# Side-chain recognition between a minibinder and an alkyl hydroperoxide reductase domain

The target was the alkyl hydroperoxide reductase subunit C/thiol specific antioxidant domain-containing protein from Chloroflexota.

Target sequence: MSNTEQSHGPVLEAGQIIPAFTLPGADGMPHSPWDYKQRDHVVLLFAPGGASSEAHSLLRTYAQHYAEFREEQCALLAITPDPVLKNLQVQEELRLPFALLSDAQGKVVARYTQWDASTHELTPCIVLADRYSALYQRWLAPTIAGLPPVQELLDSLQYLNKLCTP

Starting binder sequence: MTPREAAREMLSWLRRNRARLQRIVDDPRTSEESRRKARRYIEFYDKLMDQLSDDADPRLVRRVLRLLKESFRRFLASQ

Predicted complex (target, then binder):
Amino acid sequence: MSNTEQSHGPVLEAGQIIPAFTLPGADGMPHSPWDYKQRDHVVLLFAPGGASSEAHSLLRTYAQHYAEFREEQCALLAITPDPVLKNLQVQEELRLPFALLSDAQGKVVARYTQWDASTHELTPCIVLADRYSALYQRWLAPTIAGLPPVQELLDSLQYLNKLCTP
Amino acid sequence: MTPREAAREMLSWLRRNRARLQRIVDDPRTSEESRRKARRYIEFYDKLMDQLSDDADPRLVRRVLRLLKESFRRFLASQ
Repeated sequence: MSNTEQSHGPVLEAGQIIPAFTLPGADGMPHSPWDYKQRDHVVLLFAPGGASSEAHSLLRTYAQHYAEFREEQCALLAITPDPVLKNLQVQEELRLPFALLSDAQGKVVARYTQWDASTHELTPCIVLADRYSALYQRWLAPTIAGLPPVQELLDSLQYLNKLCTP
Repeated sequence: MTPREAAREMLSWLRRNRARLQRIVDDPRTSEESRRKARRYIEFYDKLMDQLSDDADPRLVRRVLRLLKESFRRFLASQ
């Protein structure tokens, strides 16, 4: 059963290896969720671009809780459809402790959520993958407000860690 | 410096260093780990070149270029 019941976005099923990618970070380095394989779980935050105050609020919230994700051995990667230079401005403004990745053409975004190339918009999406890059849970919502609160992500991550510890 | 001049400088740097990375990938003596890392930088530089516009703020372009140079130096040092 898909967890994207109200969305026509791409189908990703629990246990599936998440689509591989490498994207430019605002820090001048390439990033991939596979950088954390066998070490950390990973949360991917697919956020709308531009001057969206809702996207900035989402990123700020995850930045405020970043230490809690790290205590659960989980890295965060945020992905926007903005160019690297715009992401640099956002990362410096918000002082994000995690990488902010640029998918200006939407090619990676389209493998995880709905992507409209004509409007340059993505459907907000959060992915939690385990330390083997297998999808654990994905959330999609038409707006950022419809995404789960960060505590629900932390609860899911804590449960995942119980499953992964023999 | 004008936006166009800054973009040209960054594009020139990216092209030159992409060529260096390609030589690393093509050298049969390169370790698989180094080859894999070099391919990731090539893919990154290609995506960045696709994003680069002539009207970007020169200060931001120069700042990204400085970060690129620093990350590339670290990559080379780790080989």

All structures and binding outcomes described here were predicted by computation, and none was measured in an experiment.

Trial 1. The mutation F44→W, in the binder's second helix, scored below the parent sequence. Phenylalanine had rested on the target's strand residues P24, G28, M29 and P30. Tryptophan reached V84 and hydrogen-bonded to the G25 backbone, but left P30. Binder residues L48, Q51 and L68 also lost contacts, suggesting that the larger ring disturbed the surrounding fit.

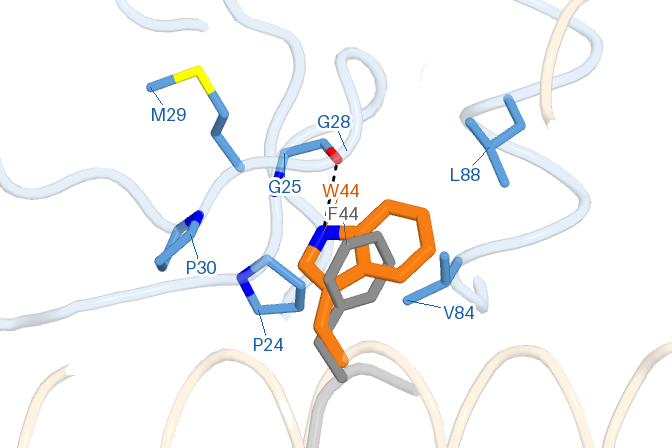
F44→W near target P24, G25, G28, M29 and P30, with the old binder laid onto the new pose, the old side chain gray, the new one orange and target residues blue. Each close-up shows one of several predicted models, with close polar atoms joined by dashes; the text counts only contacts that most of the models share.

Trial 2. R40→K, in the same helix, was predicted to impair binding. Lysine preserved arginine's salt bridge with target D35 and added packing against T22 and P30, so the contacts did not explain the decline.

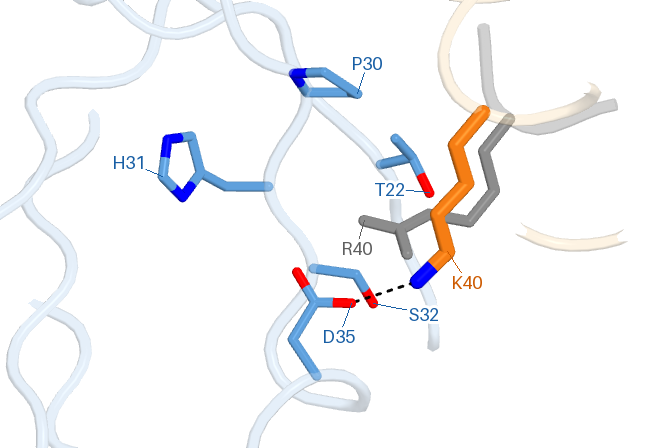
R40→K beside target T22, P30 and D35.

Trial 3. With R40→H, the score was essentially unchanged. Histidine gave up the D35 salt bridge, instead hydrogen-bonding to target T22 and packing against T22 and P30. Elsewhere, binder F44 reached target V84 and binder Q51 lost its hydrogen bond to S102. The salt bridge appeared to be replaceable.

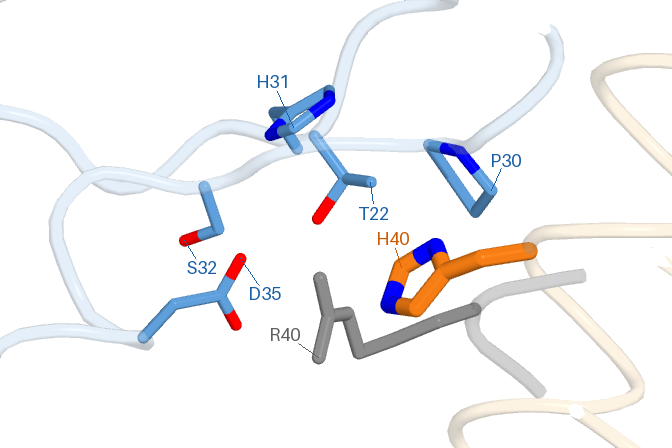
R40→H with target T22, P30, S32 and D35.

Trial 4. R40→Y ranked far lower than the parent sequence. No reliable binding pose emerged, leaving no new contacts to compare with arginine's link to target D35. Since histidine had been tolerated, tyrosine's greater ring size seemed a likelier cause than the missing charge.

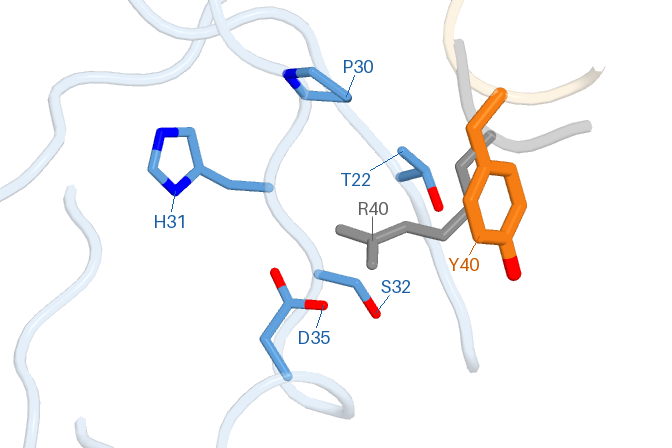
R40→Y and the target surface around P30, H31 and D35.

Trial 5. For Q51→V, also in the second helix, the score fell far below that of the parent sequence, and the complex could not be modelled with confidence. Glutamine had hydrogen-bonded to target S102 and the V84 backbone while touching A104. Valine is too short and nonpolar to make such bonds, and its branching suits helices poorly; either may have mattered.

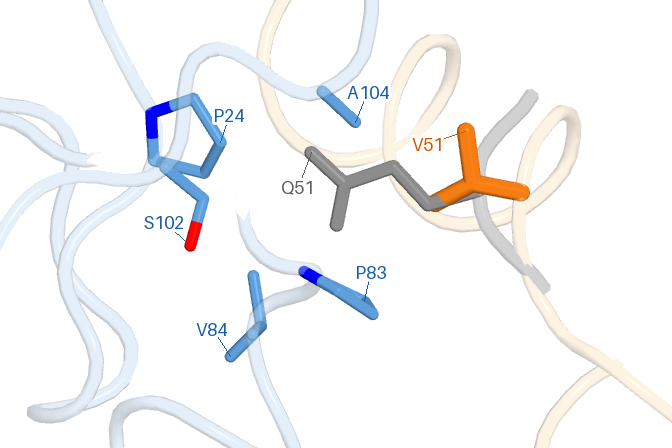
Q51→V near target V84, S102 and A104.

Trial 6. L60→I, in the binder's third helix, ranked lower. Isoleucine retained leucine's contact with Q89 on a target helix and added one with L88. These contacts offered no clear reason for the loss, although branching next to the backbone may have suited the binder's helix less well.

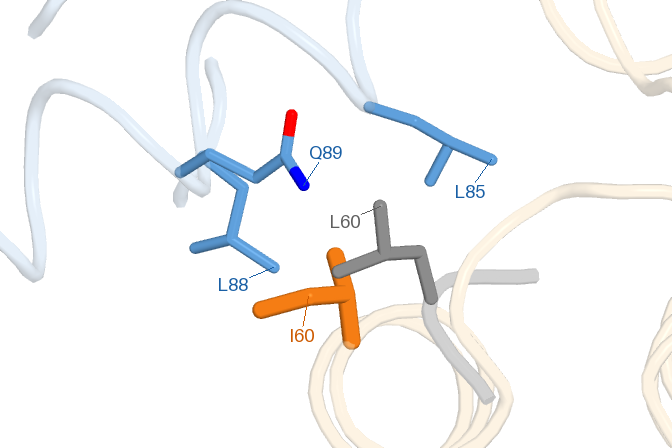
L60→I facing target L85, L88 and Q89.

Trial 7. Y41→D, in the second helix, was predicted to impair binding severely. Tyrosine had lain against target P30, whereas the variant had no dependable pose. Aromatic rings pack well on proline, and a short, charged aspartate was probably a poor cover for that nonpolar surface.

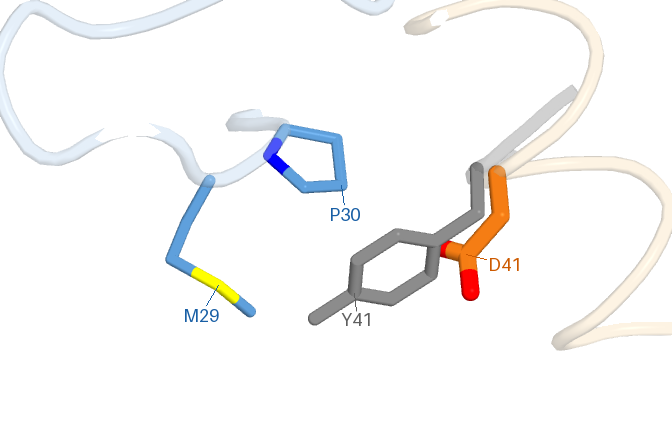
Y41→D next to target M29 and P30.

Trial 8. F44→Y scored far above the parent sequence and replaced it. Tyrosine kept phenylalanine's packing on target P24, G28, M29 and P30, extended it to G25 and hydrogen-bonded to that glycine's backbone. Tryptophan had also bonded to G25, but at the expense of other contacts. The gain therefore seemed to come from adding a hydroxyl to a ring that already fitted.

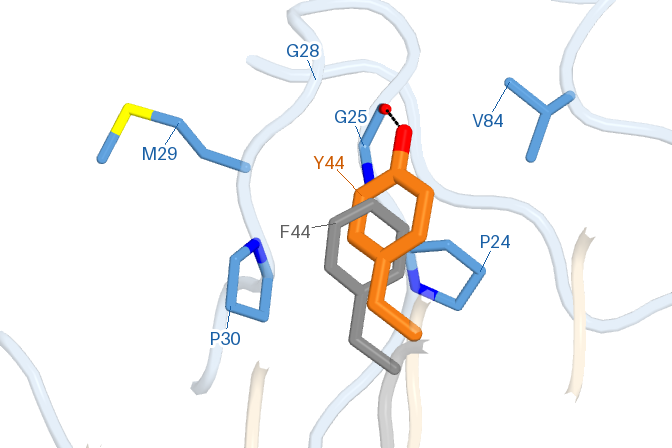
F44→Y among target P24, G25, G28, M29 and P30.

Trial 9. Q51→E ranked lower than the new parent sequence. Glutamate kept glutamine's contact with target P83 and its hydrogen bond to the V84 backbone, but lost A104 and the bond to S102. Binder L60 also parted from target L85. Together with the valine result, this suggested a preference for a neutral amide, which can both donate and accept hydrogen bonds without burying a charge.

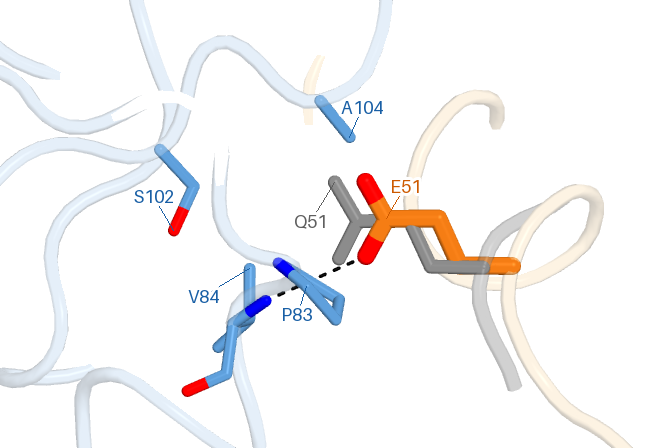
Q51→E with target P83, V84, S102 and A104.

Trial 10. L67→Y, in the third helix, scored level with the parent sequence and was not retained. Like leucine, tyrosine touched target D27, and it additionally packed on L88 and hydrogen-bonded to E92. Binder L60 shifted from L85 to L88. The extra contacts brought no net predicted benefit.

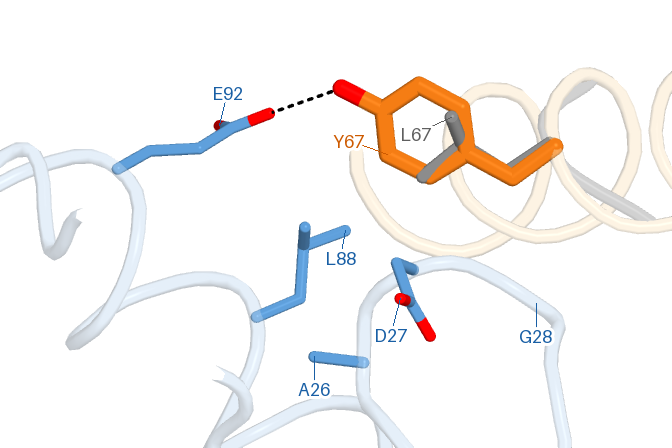
L67→Y near target D27, L88 and E92.

Trial 11. Y44→R was predicted to impair binding greatly, and no trustworthy pose was found. Tyrosine had covered target P24, G25, G28, M29 and P30 and bonded to the G25 backbone. Arginine can donate hydrogen bonds too, but its flexible, charged side chain presumably could not replace an aromatic ring on this largely nonpolar patch.

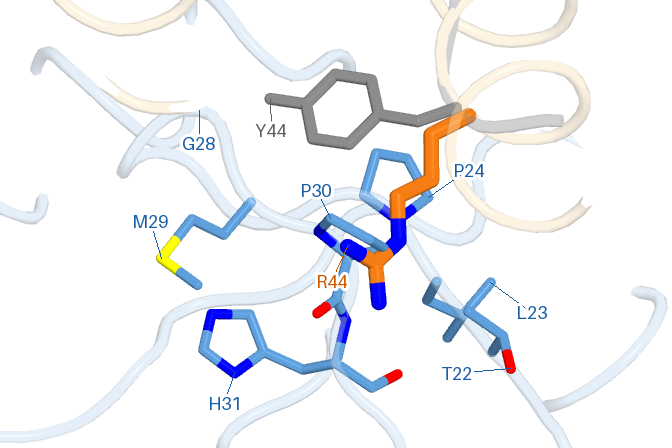
Y44→R near target P24, G28, M29 and P30, with the variant laid onto the earlier design's pose.

Trial 12. V64→L, in the third helix, was predicted to improve binding and joined Y44 in the parent sequence. Valine had touched target V84, L85 and L88. Leucine packed on V84 and L85, while binder L60 moved from L85 to L88, a shift that had brought no gain in trial 10. The benefit may have reflected a snugger hydrophobic fit or leucine's stronger preference for helices.

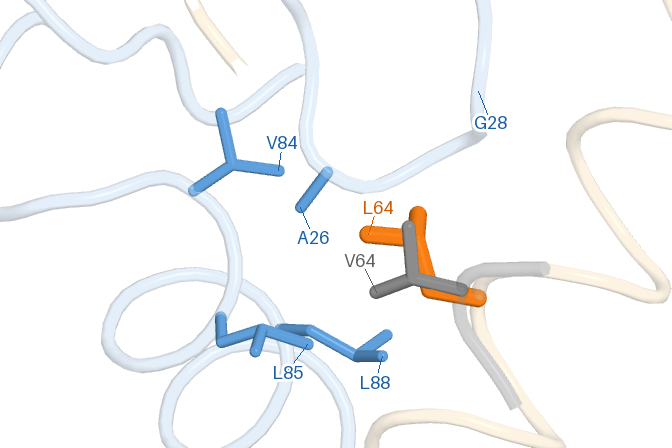
V64→L facing target V84, L85 and L88.

Trial 13. R63→M, in the same helix, left the ranking about the same and was not carried forward. Methionine lost arginine's salt bridge to target E92 but still packed against L88 and E92. The charge pair seemed to contribute little net advantage.

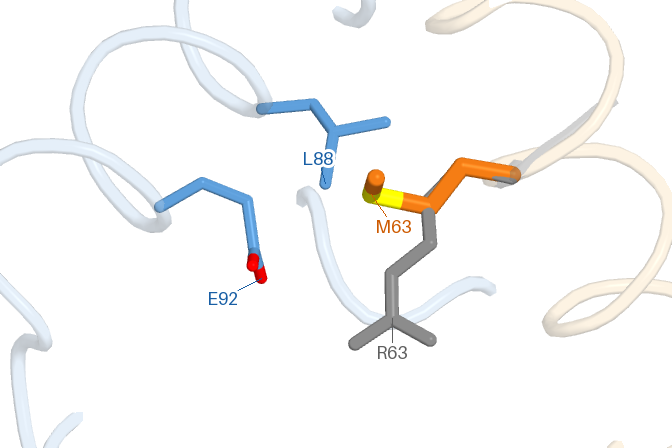
R63→M beside target L88 and E92.

Trial 14. V61→T, also in the third helix, made no appreciable difference to the score, and valine stayed. Both residues only grazed target L85, so the new hydroxyl probably lay too far toward the edge of the interface to matter.

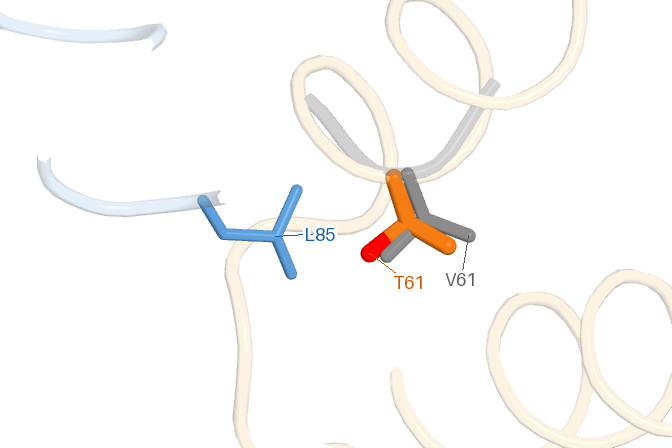
V61→T near target L85.

Trial 15. R63→Y ranked alongside the parent sequence, which again remained in place. Tyrosine maintained the packing on target L88 and E92 and exchanged the E92 salt bridge for a hydrogen bond. As with methionine, covering this surface appeared sufficient without a positive charge.

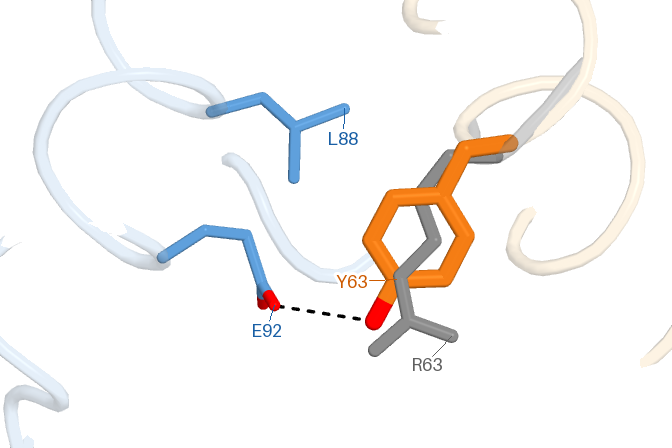
R63→Y with target L88 and E92.

The best design carried F44→Y/V64→L. It ranked far higher than the starting binder, and its interface was predicted with confidence.

Final binder sequence: MTPREAAREMLSWLRRNRARLQRIVDDPRTSEESRRKARRYIEYYDKLMDQLSDDADPRLVRRLLRLLKESFRRFLASQ

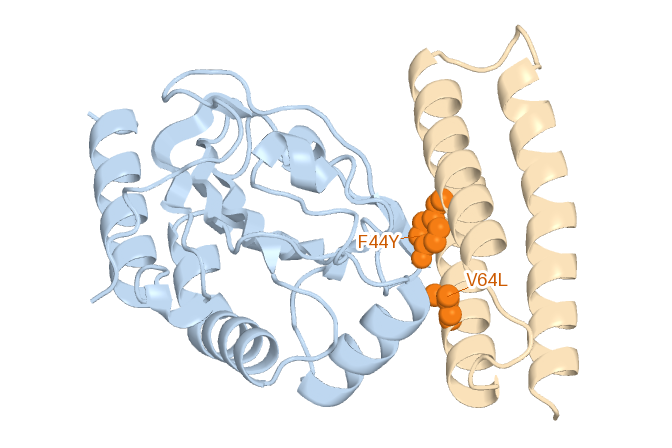
The whole final complex, with the target pale blue, the binder pale orange and the side chains that differ from the start shown as orange spheres.

Against this target, the predictions favored aromatic packing on the strand residues and aliphatic packing on the adjoining helix. Binder position 44 did best with tyrosine, which covered the target's P24, G28, M29 and P30 and bonded to the G25 backbone; tryptophan and especially arginine were choices to avoid. Binder Y41 supplied another ring against P30, and Q51 offered a neutral amide to the V84 backbone. Aspartate at 41 and valine or glutamate at 51 were disfavored. Along the target's V84, L85, L88 and Q89, leucine was preferred to the β-branched residues tried at binder positions 60 and 64.

Position 40 accepted arginine or histidine, but fared worse with lysine and far worse with tyrosine. Positions 61, 63 and 67 tolerated every substitution tried, and neither the salt bridge to target D35 nor that to E92 appeared essential. Overall, the predictions favored side chains that fitted the existing surface, and added contacts alone did not assure a gain.